# Editing a nanobody against a Clostridium HI0074 family protein

Our target is a nucleotidyltransferase substrate binding protein of the HI0074 family, from Clostridium.

Target sequence: MNSLNNERLKYISISMQDVIKDLDEIISIYDSQPIVIQKHLEQSFRTSFLQYKELLGNYMSQCLKILAISVNKITYADAIELCIKEEFLPKNEIVLYKTLSKFRNDTAHVYKKPPFKVLIEFYKEHRDFLINIIKTINSVIKKG

Starting nanobody, numbered sequentially along the chain: EVQLVESGGGLVQAGGSLRLSCVASGIPIDDDFMAWYRQPPGNERDWVATIVLEVTLYADSVKGRFTVSRDNAKNTLYLQMNSLEPEDTATYYCWDQDNDIWGQGTLVTVSS

Predicted complex (target, then binder):
């Protein structure tokens, strides 16, 4: 594994950890805030949550490049399965990865994107899954 | 023609149960991001439950009482509603995010 890939992976891991910290902080203070502030926190939560998704996509792109596979020649589901098989992703349920991919940042219609309540419930129930991805990335870095 | 059709609504006593169905035609709903929403009289449409593949999520107000499920062979989304309360009175809508379509809704009335 070349050193450039390790530096990129470290950046992704640290950035994902920062996202987790931000999401946890928003949850911890949300209920105690006035409605105006809650609306800002909802937007911040959505933005940070979607940043985690982008970082995961960037990581998978790096993994596919190491495997010499073009992103355009593989489906998302097959890419996830391959990354799990190659130990680039934890052996968590593939359904959770697919669920993440379905959270869209679409501003065309308010009902086209999941509301804040859906995102926060997913995060509360599956925070450990998101942490396991970071731990696996750190393990990949150490093996390099 | 692509559509979602809800059914199973009606009048039920508090503490009772209902099962709503949402039958899709013209599109497969396999693995789609689908949800149930409800609109109480005079209020905004509010999220109830979501299913993506086999992952389910619920609003706090319905956790433990409602169960969302999907039968891909029948192309149908379900909402099992138990221990119904008068506050559950609403028109219930199903939504398929992947295709951005809504059903017409089915009315549920819970009497005290």
């Amino acid at each position: 594994m070349n050193s450039l890939n390790n530096e990129r992976l470290k950046y992704i891991s640290i950035s994902m950890q920062d996202v987790i910290k931000d999401l946890d902080e928003i949850i911890s203070i949300y209920d105690s805030q006035p409605i105006v502030i809650q609306k800002h926190l909802e937007q911040s939560f959505r933005t940070s949550f979607l940043q985690y998704k982008e970082l995961l996509g960037n990581y998978m792109s790096q993994c596919l490049k190491i495997l010499a596979i073009s992103v355009n020649k593989i489906t998302y589901a097959d890419a996830i399965e391959l990354c799990i098989k190659e130990e680039f992703l934890p052996k968590n349920e593939i359904v959770l990865y697919k669920t993440l991919s379905k959270f869209r940042n679409d501003t065309a219609h308010v009902y086209k994107k999941p509301p804040f309540k859906v995102l926060i419930e997913f995060y509360k129930e599956h925070r450990d899954f998101l942490i396991n991805i970071i731990k696996t990335i750190n393990s990949v870095i150490k093996k390099g | 023609e692509v559509q979602l059709v809800e059914s199973g609504g009606g009048l039920v006593q508090a503490g009772g149960s209902l099962r709503l169905s949402c039958v899709a035609s013209g599109i497969p709903i396999d693995d789609d991001f689908m949800a149930w929403y409800r609109q109480p009289p005079g209020n905004e449409r509010d999220w109830v439950a979501t299913i993506v593949l086999e992952v389910t999520l619920y609003a706090d107000s319905v956790k433990g009482r409602f169960t969302v499920s999907r039968d891909n062979a029948k192309n149908t989304l379900y909402l099992q509603m138990n221990s119904l309360e008068p506050e559950d009175t609403a028109t219930y809508y199903c939504w398929d995010q992947d295709n951005d379509i809504w059903g017409q809704g089915t009315l549920v009335t819970v009497s005290s």

Every structure and binding outcome here is a computational prediction, and none comes from an experiment.

## The CDR2 loop

We begin with serine in place of Leu53 and valine in place of Thr56, both in the nanobody's CDR2. The pair is predicted to impair binding. Neither design settles reliably on the target, so no contacts explain the result, and we keep the starting design as the parent sequence.

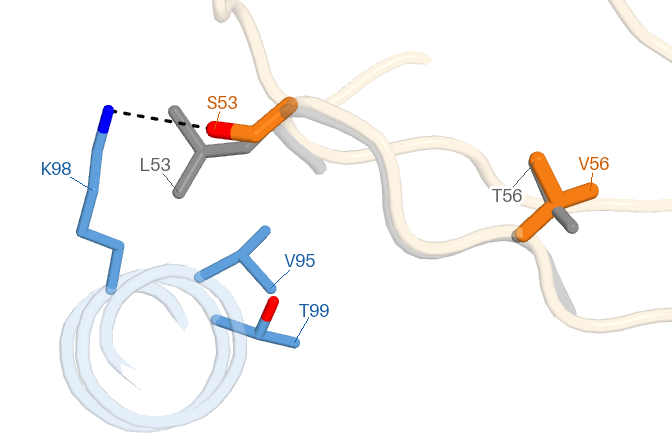
Serine at 53 and valine at 56 near target Val95, Lys98 and Thr99, with old side chains gray, new ones orange and target residues blue. These views use one predicted model apiece and draw its polar contacts as dashes; the text counts only contacts that most of the models share.

The second trial puts histidine in place of Leu57, and this variant is predicted to bind worse. A greasy side chain becomes a polar ring, but with the docking still uncertain, we cannot say what either touches.

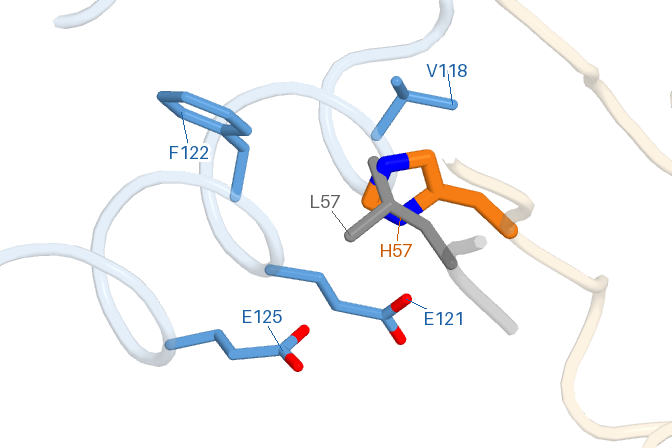
Histidine at 57, with target Val118, Glu121, Phe122 and Glu125.

With alanine in place of Val52, the modelled interaction gets weaker. The smaller side chain may offer too little nonpolar surface, although we have no dependable structure to check that against.

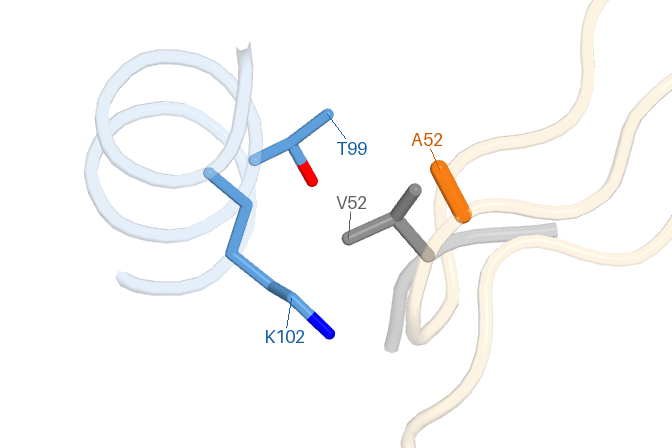
Alanine at 52, with target Thr99 and Lys102.

Next comes methionine in place of Val55, which is predicted to be damaging. A compact, branched side chain becomes long and flexible, but the binding geometry is too uncertain to supply a reason. The parent sequence stands.

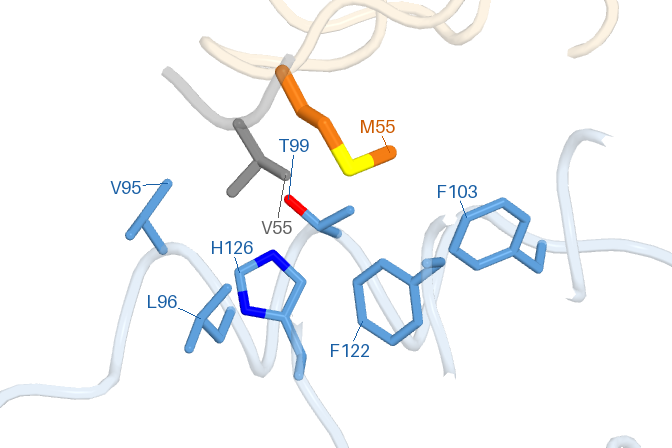
Methionine at 55, with target Val95, Leu96, Thr99 and Phe122.

The fifth trial combines tyrosine in place of Leu57 with glutamate in place of Trp95, in CDR3. Together they are predicted to be tolerated, leaving binding about the same. We do now get a credible placement: Tyr57 lies against the target's Val118 and Glu121, while Glu95 finds no lasting partner. Neither edit is carried forward.

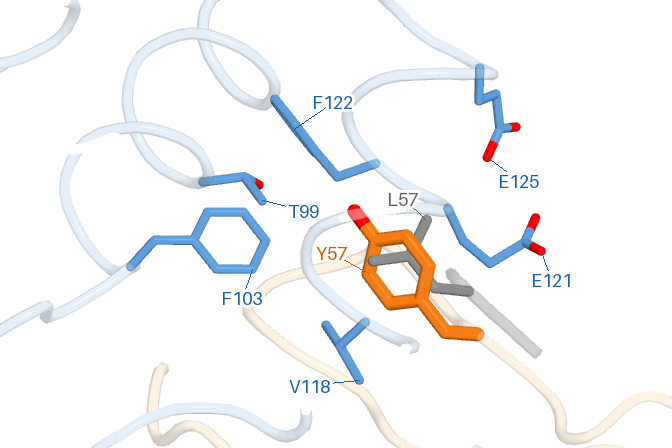
Tyrosine at 57, with target Val118, Glu121 and Phe122.

Now take isoleucine in place of Val52. This edit is predicted to improve binding. Where the parent sequence has no settled position, the variant rests Ile52 against the target's Thr99, Lys102 and Phe103. Since alanine fares worse than valine and isoleucine better, a little more hydrocarbon plausibly fills the space between that aromatic ring and the lysine's nonpolar stem. Ile52 joins the parent sequence.

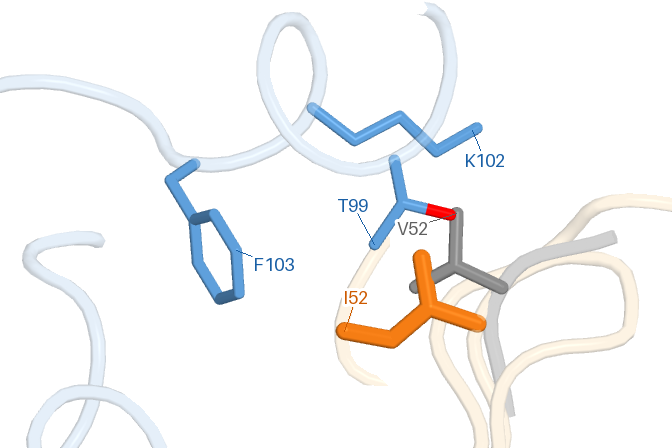
Isoleucine at 52, with target Thr99, Lys102 and Phe103.

## CDR2 and CDR3 along the target's lysines

The seventh trial brings proline in place of Leu53 and, in CDR3, histidine in place of Gln97. The variant is predicted to bind far better. Leu53 touches the target's Val95, Lys98 and Lys102; proline keeps the lysines and lets go of the valine. His97, much like the glutamine, only grazes the target loop around Lys112.

Next door to the proline, the backbone of Ile52 gains a hydrogen bond to target Thr99. Proline restricts backbone motion and may hold CDR2 in a suitable shape, but we cannot divide the credit between the edits. Both go forward.

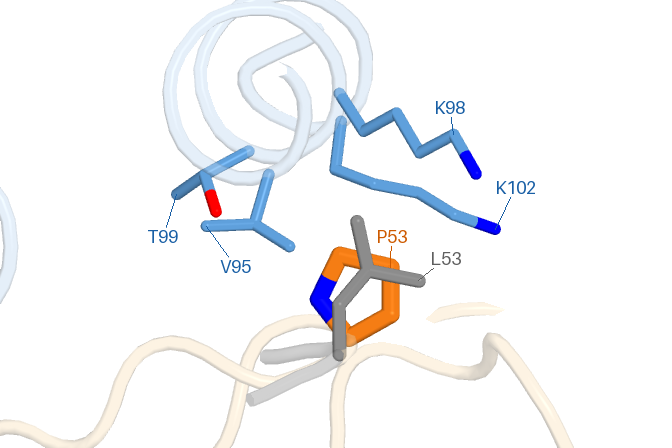
Proline at 53, with target Val95, Lys98, Thr99 and Lys102.

What about asparagine in place of Asp98, in CDR3? The modelled interaction gets weaker. Asp98 forms a salt bridge with target Lys102, whereas the neutral asparagine leans on target Tyr111. The nanobody's Phe33 picks up contacts with target Pro115 and Val118, but these apparently do not repay the lost charge pairing, and we keep aspartate.

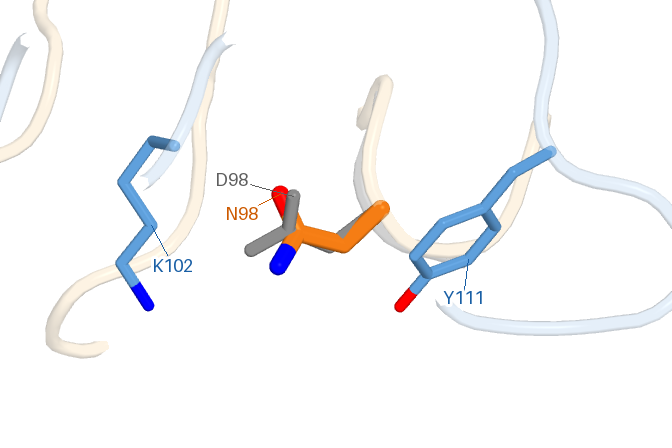
Asparagine at 98, with target Lys102 and Tyr111.

Trial nine has aspartate in place of Pro53 and asparagine in place of Asp100, in CDR3. This combination is predicted to impair binding severely. Asp53 gains a salt bridge to target Lys102 but lacks proline's contact with Lys98. Asn100 gives up the aspartate's salt bridge to target Lys112 and touches Tyr111 instead.

The Ile52 hydrogen bond and the Asp98 salt bridge also vanish. Perhaps the new acid competes with Asp98 for the same lysine, though either edit could be responsible. Both are dropped.

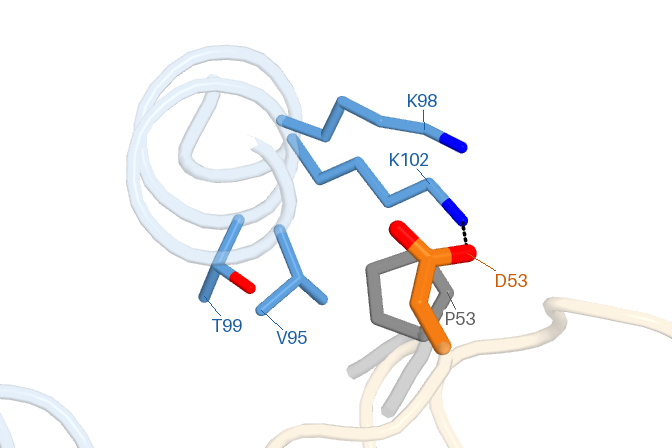
Aspartate at 53, with target Val95, Lys98, Thr99 and Lys102.

Then we have valine in place of Ile52 and leucine in place of Pro53, the starting residues. The result is predicted to bind far worse. Val52 still meets target Thr99 and Lys102, but without isoleucine's contact with Phe103 or the backbone hydrogen bond. Leu53 touches target Val95, Lys98 and Thr99, and loses Lys102. His97 is present throughout, so it evidently cannot make up for these CDR2 residues. The parent sequence keeps Ile52 and Pro53.

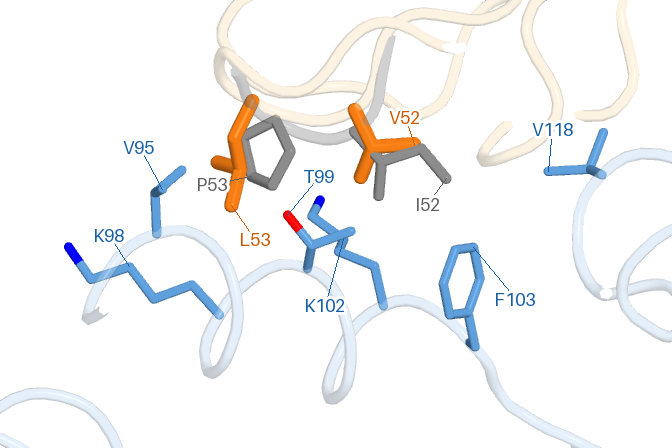
Valine at 52 and leucine at 53, with target Val95, Lys98, Thr99, Lys102 and Phe103.

## The CDRs around the target's loops

Trial eleven is glutamate in place of Trp95, this time alone, and it is predicted to be advantageous. The bulky tryptophan merely brushes target Lys112 and Pro115. Glutamate forms a salt bridge with Lys112, and the nanobody's His97 settles against Pro115. In the fifth trial, the same glutamate has no steady partner, so its value probably depends on the surrounding residues bringing it within reach of the lysine. We carry Glu95 forward.

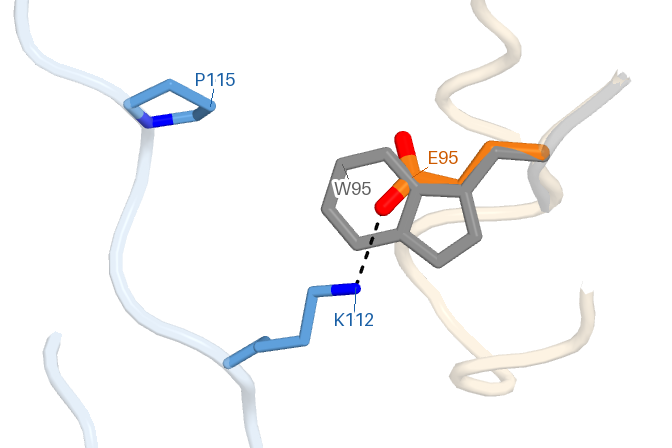
Glutamate at 95, with target Lys112 and Pro115.

Moving to CDR1, isoleucine in place of Phe33 is predicted to be highly damaging. Phe33 sits against target Phe103, ring to ring, while isoleucine touches Lys102 instead. Elsewhere, framework Asp46 loses its salt bridge to target Lys117, and Pro53 parts from target Lys98. The aromatic ring may therefore help seat the whole nanobody, in a way that a smaller hydrophobic side chain cannot. Phe33 stays.

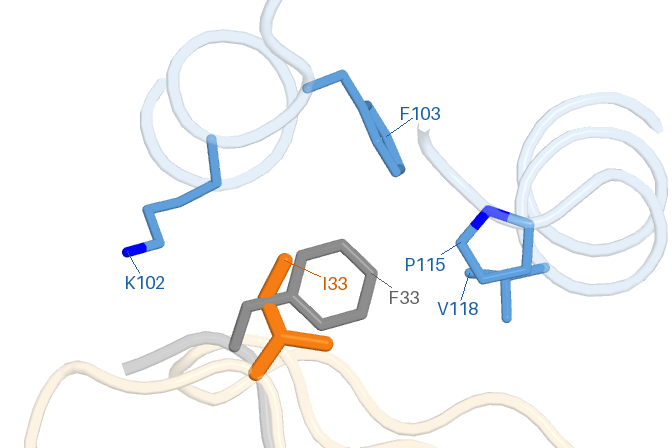
Isoleucine at 33, with target Lys102, Phe103, Pro115 and Val118.

With glycine in place of Thr50, in CDR2, and proline in place of Asp98, the design is predicted to bind worse. Glycine has no side chain to maintain threonine's contact with target Val118. Proline cannot pair with target Lys102 and just skims Val110. The nanobody's Phe33 gains target Pro115, while its Leu57 loses target Glu121. Each edit removes something plausibly useful, so we cannot blame just one, and neither is kept.

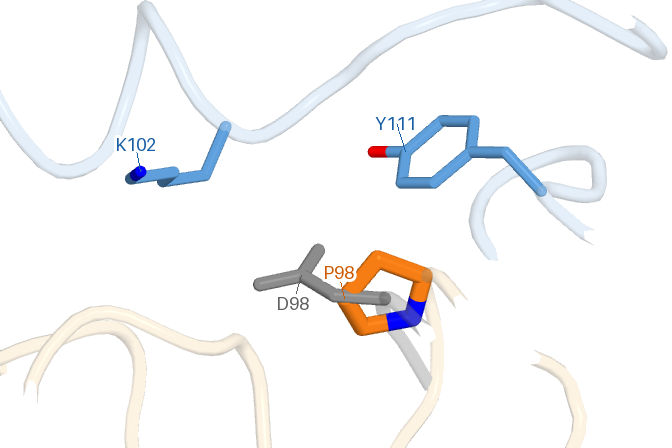
Proline at 98, with target Lys102 and Tyr111.

Trial fourteen returns to asparagine in place of Asp98, now with Glu95 in the parent sequence. Once more, it is predicted to impair binding. The salt bridge to target Lys102 disappears, and asparagine finds no stable substitute. The two side chains are almost the same size, which points to the negative charge as what matters, so aspartate remains.

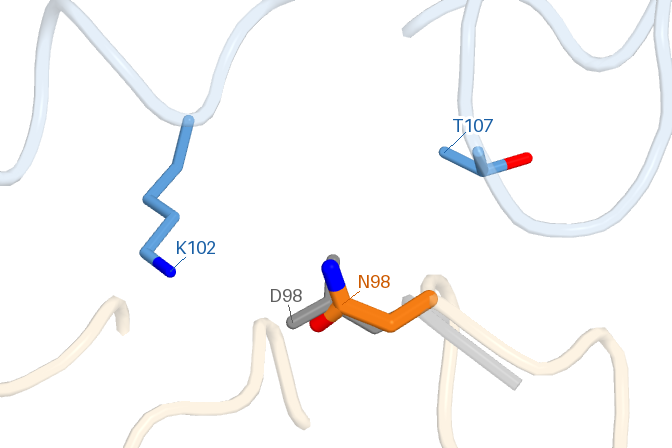
Asparagine at 98, with target Lys102 and Thr107.

Trial fifteen pairs asparagine in place of Asp31, in CDR1, with phenylalanine in place of Ile52. The modelled interaction gets much weaker. In the parent sequence, Asp31 makes a backbone hydrogen bond with target Lys102, and Ile52 nestles among target Thr99, Lys102 and Phe103. The variant has no reliable placement at all. Phenylalanine may be too large for that space, but the lost charge at 31 could also matter. Both edits are discarded.

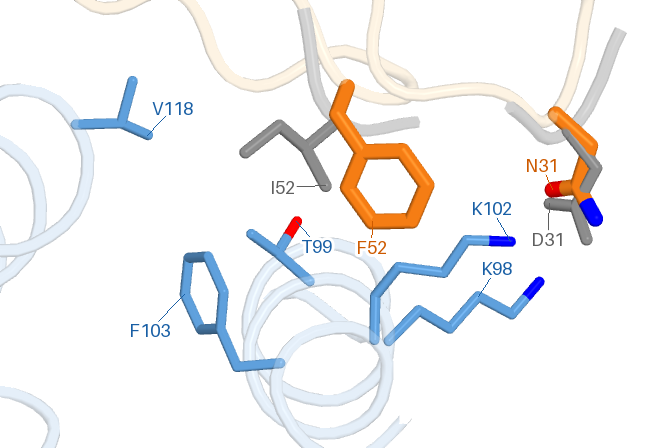
Phenylalanine at 52 and asparagine at 31, with target Thr99, Lys102 and Phe103.

## The interface as a whole

The best design comes from trial eleven and carries Ile52, Pro53, Glu95 and His97. It is predicted to bind far better than the start, with a confidently modelled interface.

Its sequence is: EVQLVESGGGLVQAGGSLRLSCVASGIPIDDDFMAWYRQPPGNERDWVATIIPEVTLYADSVKGRFTVSRDNAKNTLYLQMNSLEPEDTATYYCEDHDNDIWGQGTLVTVSS

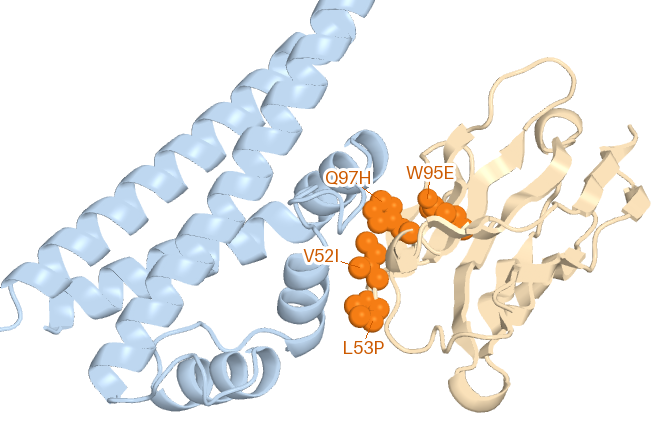
The final complex, with the target pale blue, the nanobody pale orange and side chains that differ from the start as orange spheres.

So what does this target want? The predictions favor a fitted hydrophobic core around its Thr99, Lys102 and Phe103, with an aromatic ring at nanobody position 33 and isoleucine at 52. They favor proline at 53 with histidine at 97, introduced as a pair; in the final model, His97 hydrogen bonds to the backbone of target Lys112 and Lys113.

Around that core, the predictions favor well-placed acids: the nanobody's Asp98 for target Lys102, Glu95 and Asp100 for Lys112, and Asp46 for Lys117. Of these, only positions 95 and 98 are tested alone. The nanobody's Val55 covers target Val95 and Thr99, while its Trp47, Thr50 and Leu57 line the target helix bearing Val118 and Glu121, and its Lys63 pairs with that glutamate.

The models argue against shrinking position 52, replacing the ring at 33 with isoleucine, neutralizing Asp98, or putting methionine at 55 or histidine at 57. On the weaker evidence of paired edits, they also discourage a bulky aromatic at 52 and an extra acid at 53.